User: The target is the urease accessory protein UreE from Paenibacillus, possibly just one domain of it.

Target sequence: MIIEQIVTHIGQLASTERENRHLEKVYLPSDDLVKRIQRVVTDHGRELGISLRQPIDLSHGDVLYMDNDNLIVVEVLPEDILVIHPRSMKEMGDIAHKLGNRHLPAQFEREQMLVQYDYLVEEMLSHLGIPHTHEKKKVSQPFRHVGHSHG

Starting minibinder, 86 residues: GLSPSKQQALFDAFGEMAEMIENGELDENDEEAVMNVMAELMRERGFSESEVDQAMKAFEGEPNPHAAMFKIMKMFFSPESEEESQ

Structure prediction before any mutation:
Amino acid sequence: MIIEQIVTHIGQLASTERENRHLEKVYLPSDDLVKRIQRVVTDHGRELGISLRQPIDLSHGDVLYMDNDNLIVVEVLPEDILVIHPRSMKEMGDIAHKLGNRHLPAQFEREQMLVQYDYLVEEMLSHLGIPHTHEKKKVSQPFRHVGHSHG
Amino acid sequence: GLSPSKQQALFDAFGEMAEMIENGELDENDEEAVMNVMAELMRERGFSESEVDQAMKAFEGEPNPHAAMFKIMKMFFSPESEEESQ
Repeated sequence: MIIEQIVTHIGQLASTERENRHLEKVYLPSDDLVKRIQRVVTDHGRELGISLRQPIDLSHGDVLYMDNDNLIVVEVLPEDILVIHPRSMKEMGDIAHKLGNRHLPAQFEREQMLVQYDYLVEEMLSHLGIPHTHEKKKVSQPFRHVGHSHG
Repeated sequence: GLSPSKQQALFDAFGEMAEMIENGELDENDEEAVMNVMAELMRERGFSESEVDQAMKAFEGEPNPHAAMFKIMKMFFSPESEEESQ
């Protein structure tokens, strides 16, 4: 089976539409969400080819296949994340500057910064005295590493 | 979404602001000064007037300049990203 487009998002389906179908999951690490061309295996052992025609990323909750009886959905694997809680403009600017100098991607939600875990980054945060936690999280969008391009 | 080069430019602007605060050149509690400096730093790094105007709206009704800066980052890095959506 070759998937050439994303059908919809699981959040766009009514609960009856989702619950009346057999659910298969494609588990992906977040770094694979940017791969528009890849072979994957569902949690039921079904092999799929993904070959998206448009320059878009996959997201957690994307529906790859839907018919009357079946759904195939992307599920992002949990990964080690540093959740960073800057307490001031100075702290936020310091960490933004350090991340920028290292070309590290970040995400921003609810007054927190998210980066992929790296022990050197954690040591840097500790040295700066910036509050942070090491957590396993499912991120819904990929981190955008330098050199990745859709086009 | 912001291009990788503009994401980097925004990080650099925030870093320069932090240096100005540390050096006593900017009072982080002076909202008008923070807004003016942020707008200037963004213009210097190639942000359009429309992008600058959009960022300045993050300060509207926001009493904490720190929170406004998070709104600016969220505005330009991603329209949504929810960790609890697992």

Where does the binder sit?

Advisor: Mainly its first and fourth helices cover a target site including hydrophobic M89, M92, A96, L99 and F108, bordered by charged K90 and D94. All structures and binding effects here are a prediction model's judgments, not measurements.

User: What happens with A to I at binder position 18 and E to D at 80?

Advisor: Computed binding goes down. Binder A18 lies against target K90 and G93, while E80 has no steady contact. The variant cannot be placed confidently; branched isoleucine may fit poorly against the target helix.

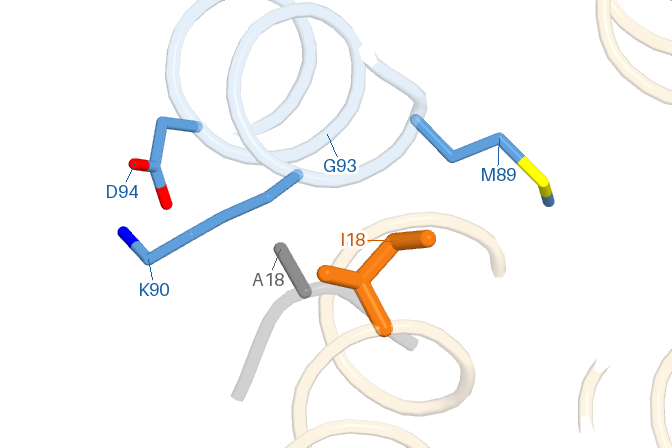
Position 18, A (old, gray) to I (new, orange), with target M89, K90, G93 and D94 (blue). Here and below, any dashes link polar atoms that lie close in one sampled model; the text counts only contacts that most of the models share.

User: M to W at position 17 and S to T at 81?

Advisor: This is predicted to weaken binding. Binder M17 only grazes target M89, and S81 has no regular partner. Tryptophan may be too bulky, but no reliable pose shows why.

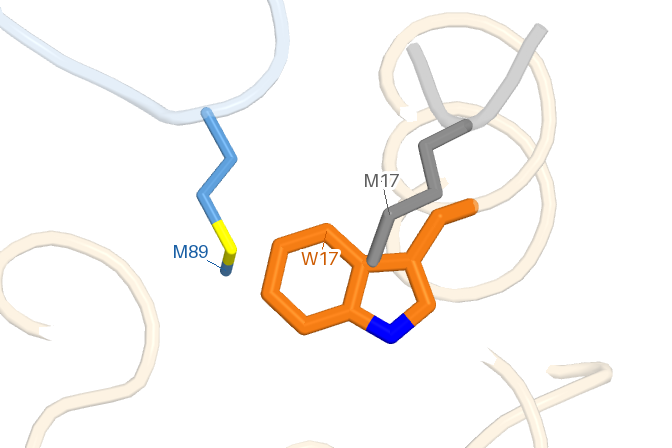
M to W at position 17, beside target M89.

User: A to S at position 18 and I to V at 72?

Advisor: Computed binding is about level. Serine keeps contact with target G93 and hydrogen-bonds to D94 and the K90 backbone, perhaps only repaying the cost of shedding water. Binder position 72 stays off the interface.

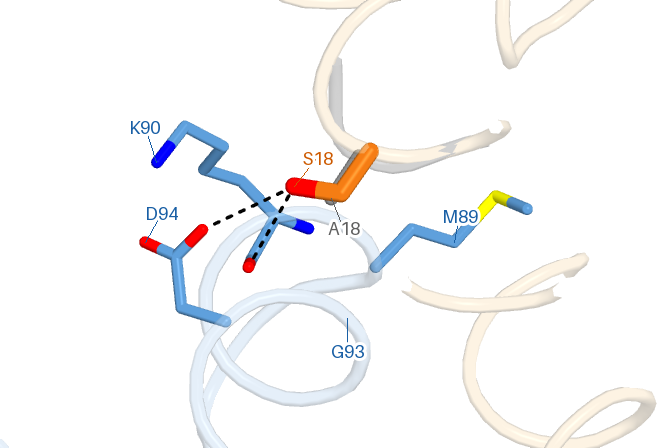
A to S at position 18, with target K90, G93 and D94.

User: E to Q at position 19 and E to V at 83?

Advisor: Expected affinity hardly changes, so the start remains the current lead. Binder position 19 loses a faint touch on target H97, position 83 stays unengaged, and binder K74 gains target F108.

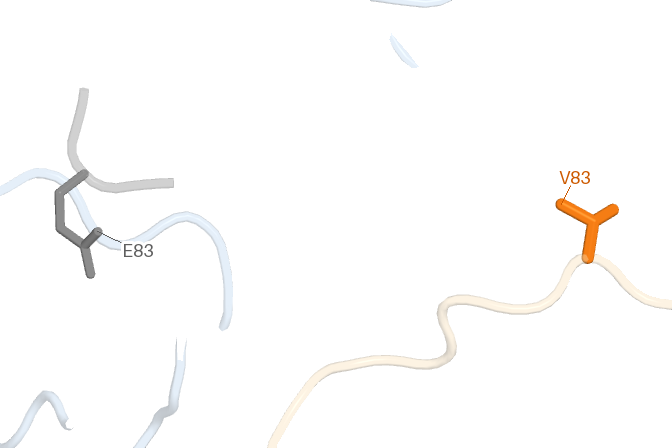
E to V at position 83, with the old binder laid onto the new pose.

User: S to E at position 5 and D to S at 12?

Advisor: The pair is predicted to strengthen binding and gives the new current lead. Neither old residue has steady contacts, but binder E5 now brushes target V146. Binder P4 gains target R144 and H145, and binder Q8 shifts from target G100 to H103. Engaging these loops may explain the gain, though neither replacement is isolated.

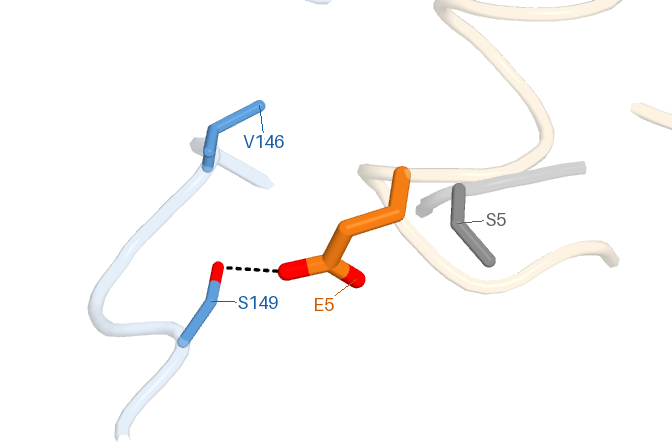
S to E at position 5, with target V146 and S149.

User: S to T at position 48 and M to L at 75?

Advisor: Computed binding goes up, and both carry forward. Neither position steadily touches the target before or after, so the effect may be indirect. Binder E5 settles against target V146, while binder M17 leaves target M89.

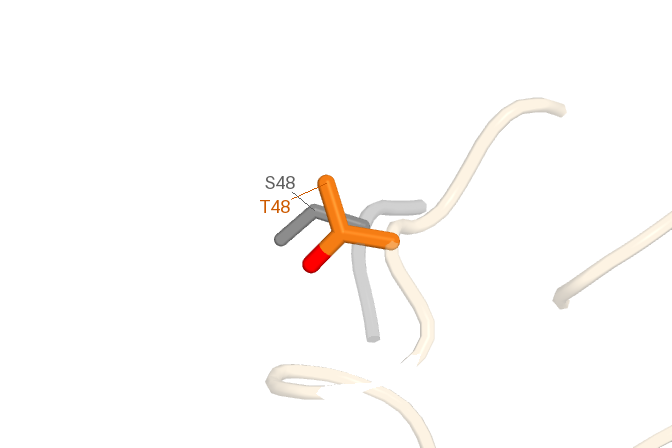
S to T at binder position 48.

User: A to E at position 18 and H to L at 66?

Advisor: By the score, this roughly ties the current lead. Binder E18 adds a salt bridge to target K90 but approaches negatively charged D94. Leucine retains most of histidine's packing without its hydrogen bonds to the target backbone at P86 and S88. Gains and losses may cancel.

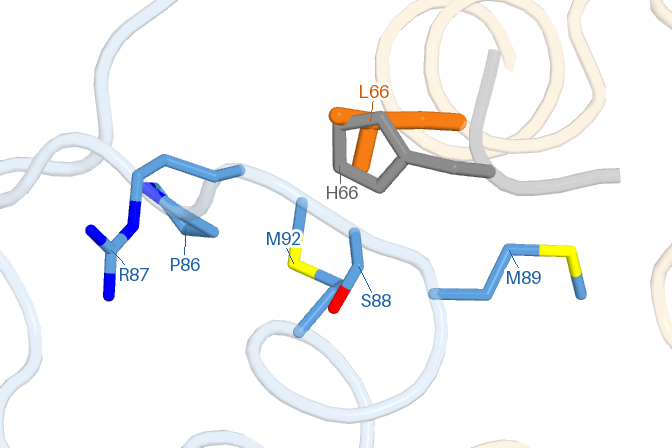
H to L at position 66, with target P86, R87, S88 and M92.

User: F to H at position 11 and G to F at 15?

Advisor: The design is far less likely to bind, by the model, and its placement is uncertain. Binder F11 rests on target A96, L99 and A106, while G15 skims G93, A96 and H97 on the target helix. Histidine may be too polar for that patch, and phenylalanine too large for glycine's space.

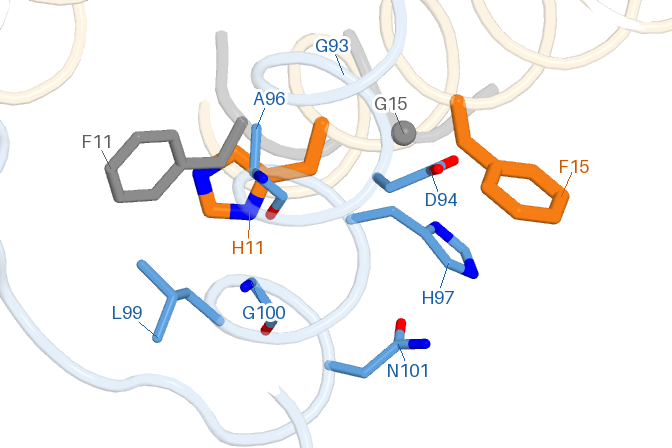
F to H at position 11 and G to F at 15, with target G93, A96, H97 and L99.

User: Q to K at position 8 and I to N at 21?

Advisor: Computed binding drops sharply. Lysine keeps target H103 but loses glutamine's contact with V146 and hydrogen bond to the L104 backbone. Asparagine keeps target M89 but loses K90, and probably suits methionine less than nonpolar isoleucine does.

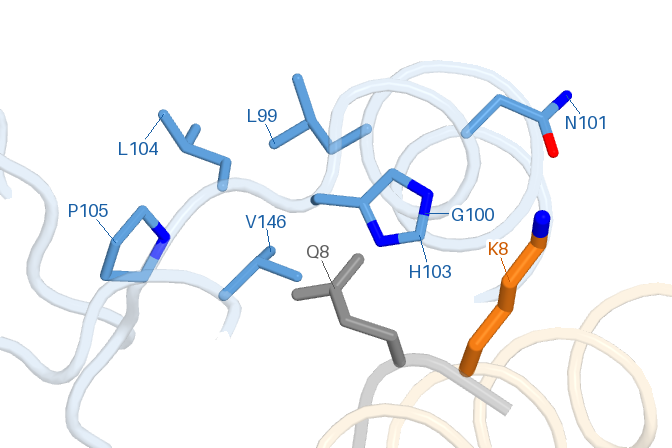
Q to K at position 8, with target H103, L104 and V146.

User: E to D at position 5 and H to Y at 66?

Advisor: Predicted affinity stays much the same. The shorter aspartate loses a hydrogen bond to the target's G147 backbone and scarcely reaches V146. Tyrosine packs much like histidine, keeping the bond to target P86 but not S88.

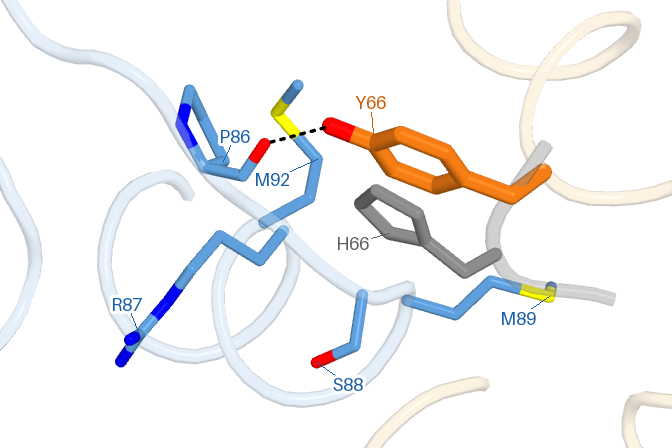
H to Y at position 66, with target P86, S88, M89 and M92.

User: F to E at position 14 and F to A at 70?

Advisor: These are expected to reduce affinity greatly. Binder F70 spans target M92, F108, E111 and Q112, whereas alanine just grazes M92. Binder position 14 trades target A96 for M92, putting a charge against methionine. Both plausibly cost hydrophobic burial.

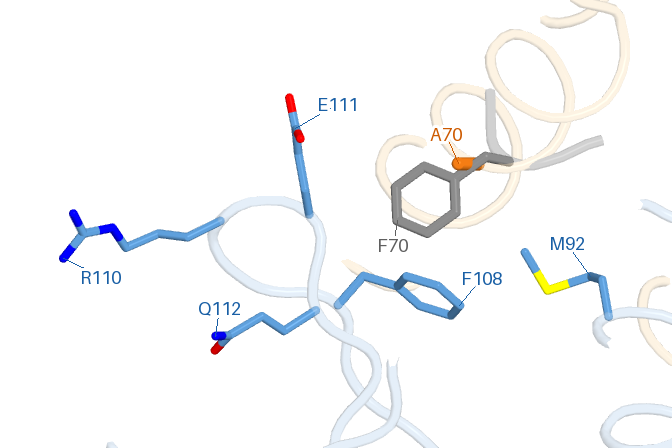
F to A at position 70, with target M92, F108, E111 and Q112.

User: A to E at position 18 and F to N at 70?

Advisor: The design is far inferior by the score, with no dependable pose. Since glutamate at binder position 18 is tolerated alongside L66, suspicion falls on losing the F70 ring from target M92 and F108.

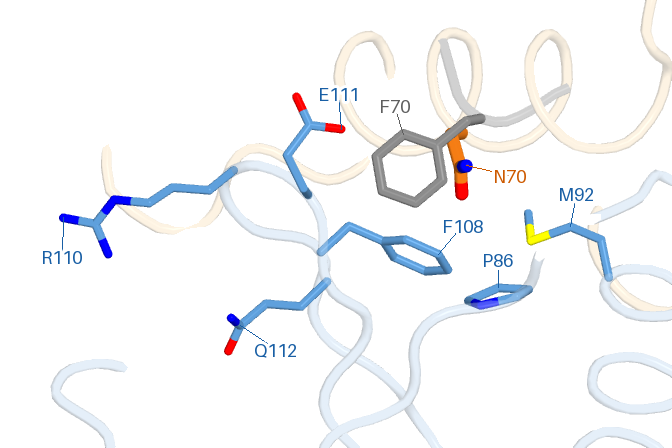
F to N at position 70, laid onto the earlier design's pose, with target M92 and F108.

User: Q to N at position 8 and E to W at 28?

Advisor: Computed binding falls steeply, and no convincing arrangement emerges. Asparagine may be too short for glutamine's bond to target L104. Tryptophan could also crowd target M89 and K90, which binder E28 only brushes.

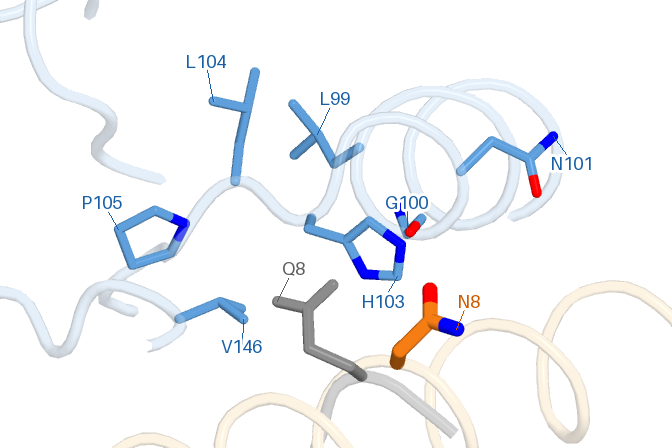
Q to N at position 8, with target H103, L104 and V146.

User: P to Y at position 4 and I to Y at 21?

Advisor: They are predicted to weaken binding substantially. Binder position 4 leaves target R144, H145 and V146 for H103 and P105, and binder E5 and Q8 also lose V146. Binder Y21 retains target M89 and K90, so releasing the loop seems the likelier cause.

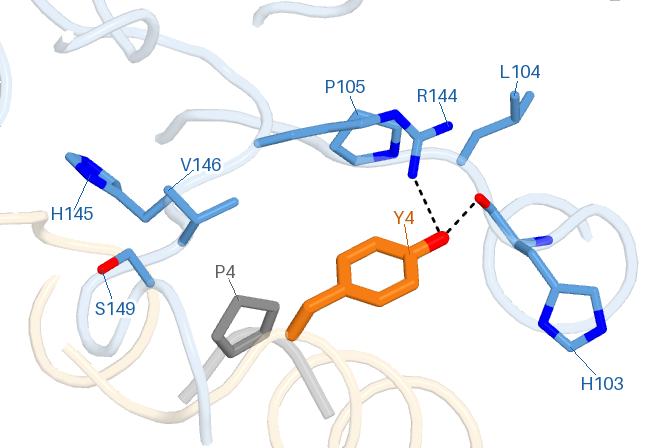
P to Y at position 4, with target H103, P105, R144, H145 and V146.

User: E to S at position 5 and A to G at 18?

Advisor: Binding is less likely, by the model. Serine loses the bond to target G147 and most contact with V146. Glycine only skims target K90 and G93, where alanine rests against G93, and may loosen the binder's helix.

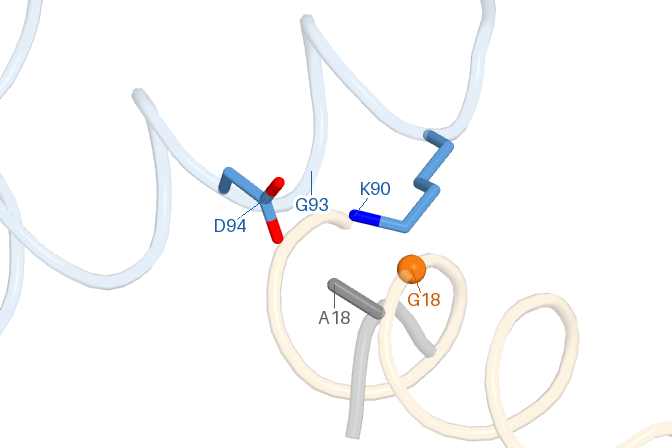
A to G at position 18, with target K90, G93 and D94.

User: A to V at position 13 and I to V at 72?

Advisor: This is expected to enhance affinity and becomes the current lead. Neither position has steady target contacts, old or new. Binder F59 takes over from binder P65 against target M89, but the contacts offer no clear explanation.

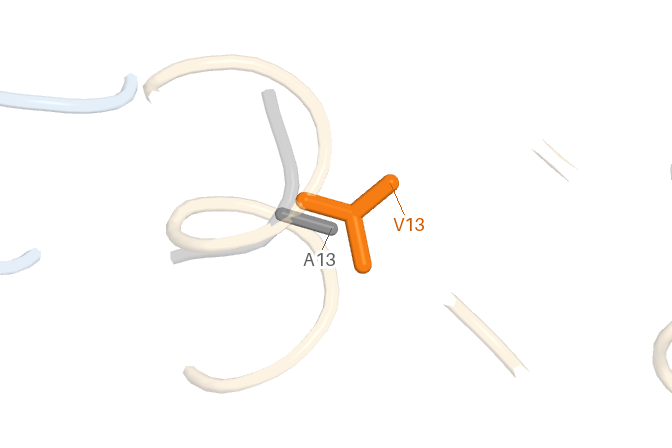
A to V at binder position 13.

User: A to E at position 18 and E to K at 22?

Advisor: Computed binding goes far down. Binder E22 forms a salt bridge with target K90; lysine loses it and may repel K90. Binder E18 makes its own bridge to K90, but sits near like-charged target D94 and does not rescue the design.

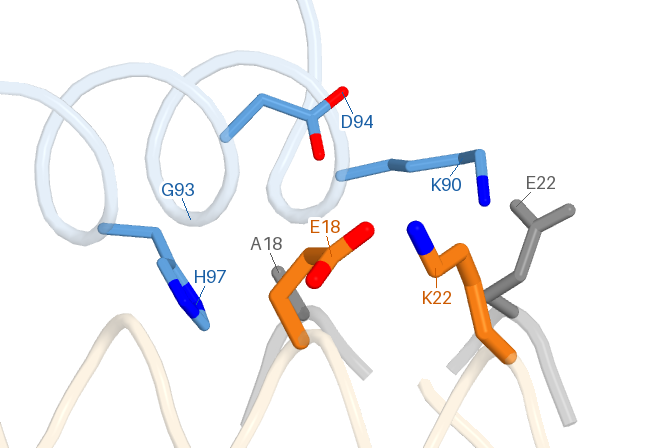
A to E at position 18 and E to K at 22, with target K90, G93 and D94.

User: Which design is best overall?

Advisor: The one carrying S to E at position 5, D to S at 12, A to V at 13, S to T at 48, I to V at 72 and M to L at 75. It is far superior to the start by the score, with a confidently predicted interface.

Final sequence: GLSPEKQQALFSVFGEMAEMIENGELDENDEEAVMNVMAELMRERGFTESEVDQAMKAFEGEPNPHAAMFKVMKLFFSPESEEESQ

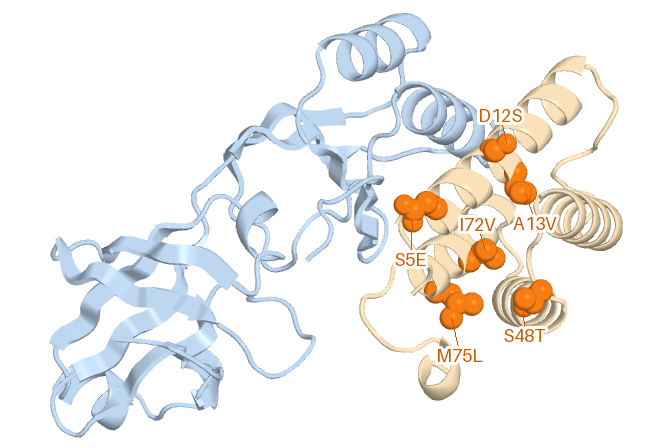
The final complex, target pale blue and binder pale orange, with changed side chains as orange spheres.

User: What does this target want from a binder?

Advisor: The predictions favor a hydrophobic center: binder F11 against target A96 and L99, binder F70 against target M92 and F108, and nonpolar binder I21, V34, F59 and M69 around target M89. Binder M73 and F77 also cover F108.

At the edges, they favor binder P4 and E5 along the target loop around V146, glutamine at 8 reaching the target's L104 backbone, and acidic E22 facing target K90. Binder position 18 suits alanine and can tolerate serine or glutamate, while 66 accepts histidine, leucine or tyrosine.

Because replacements come in pairs, individual preferences remain inferences. The predictions argue against small or polar residues replacing binder F11, F14 or F70, large rings at 4, 15, 17 or 28, lysine or asparagine at 8, isoleucine or glycine at 18, and positive charge at 22.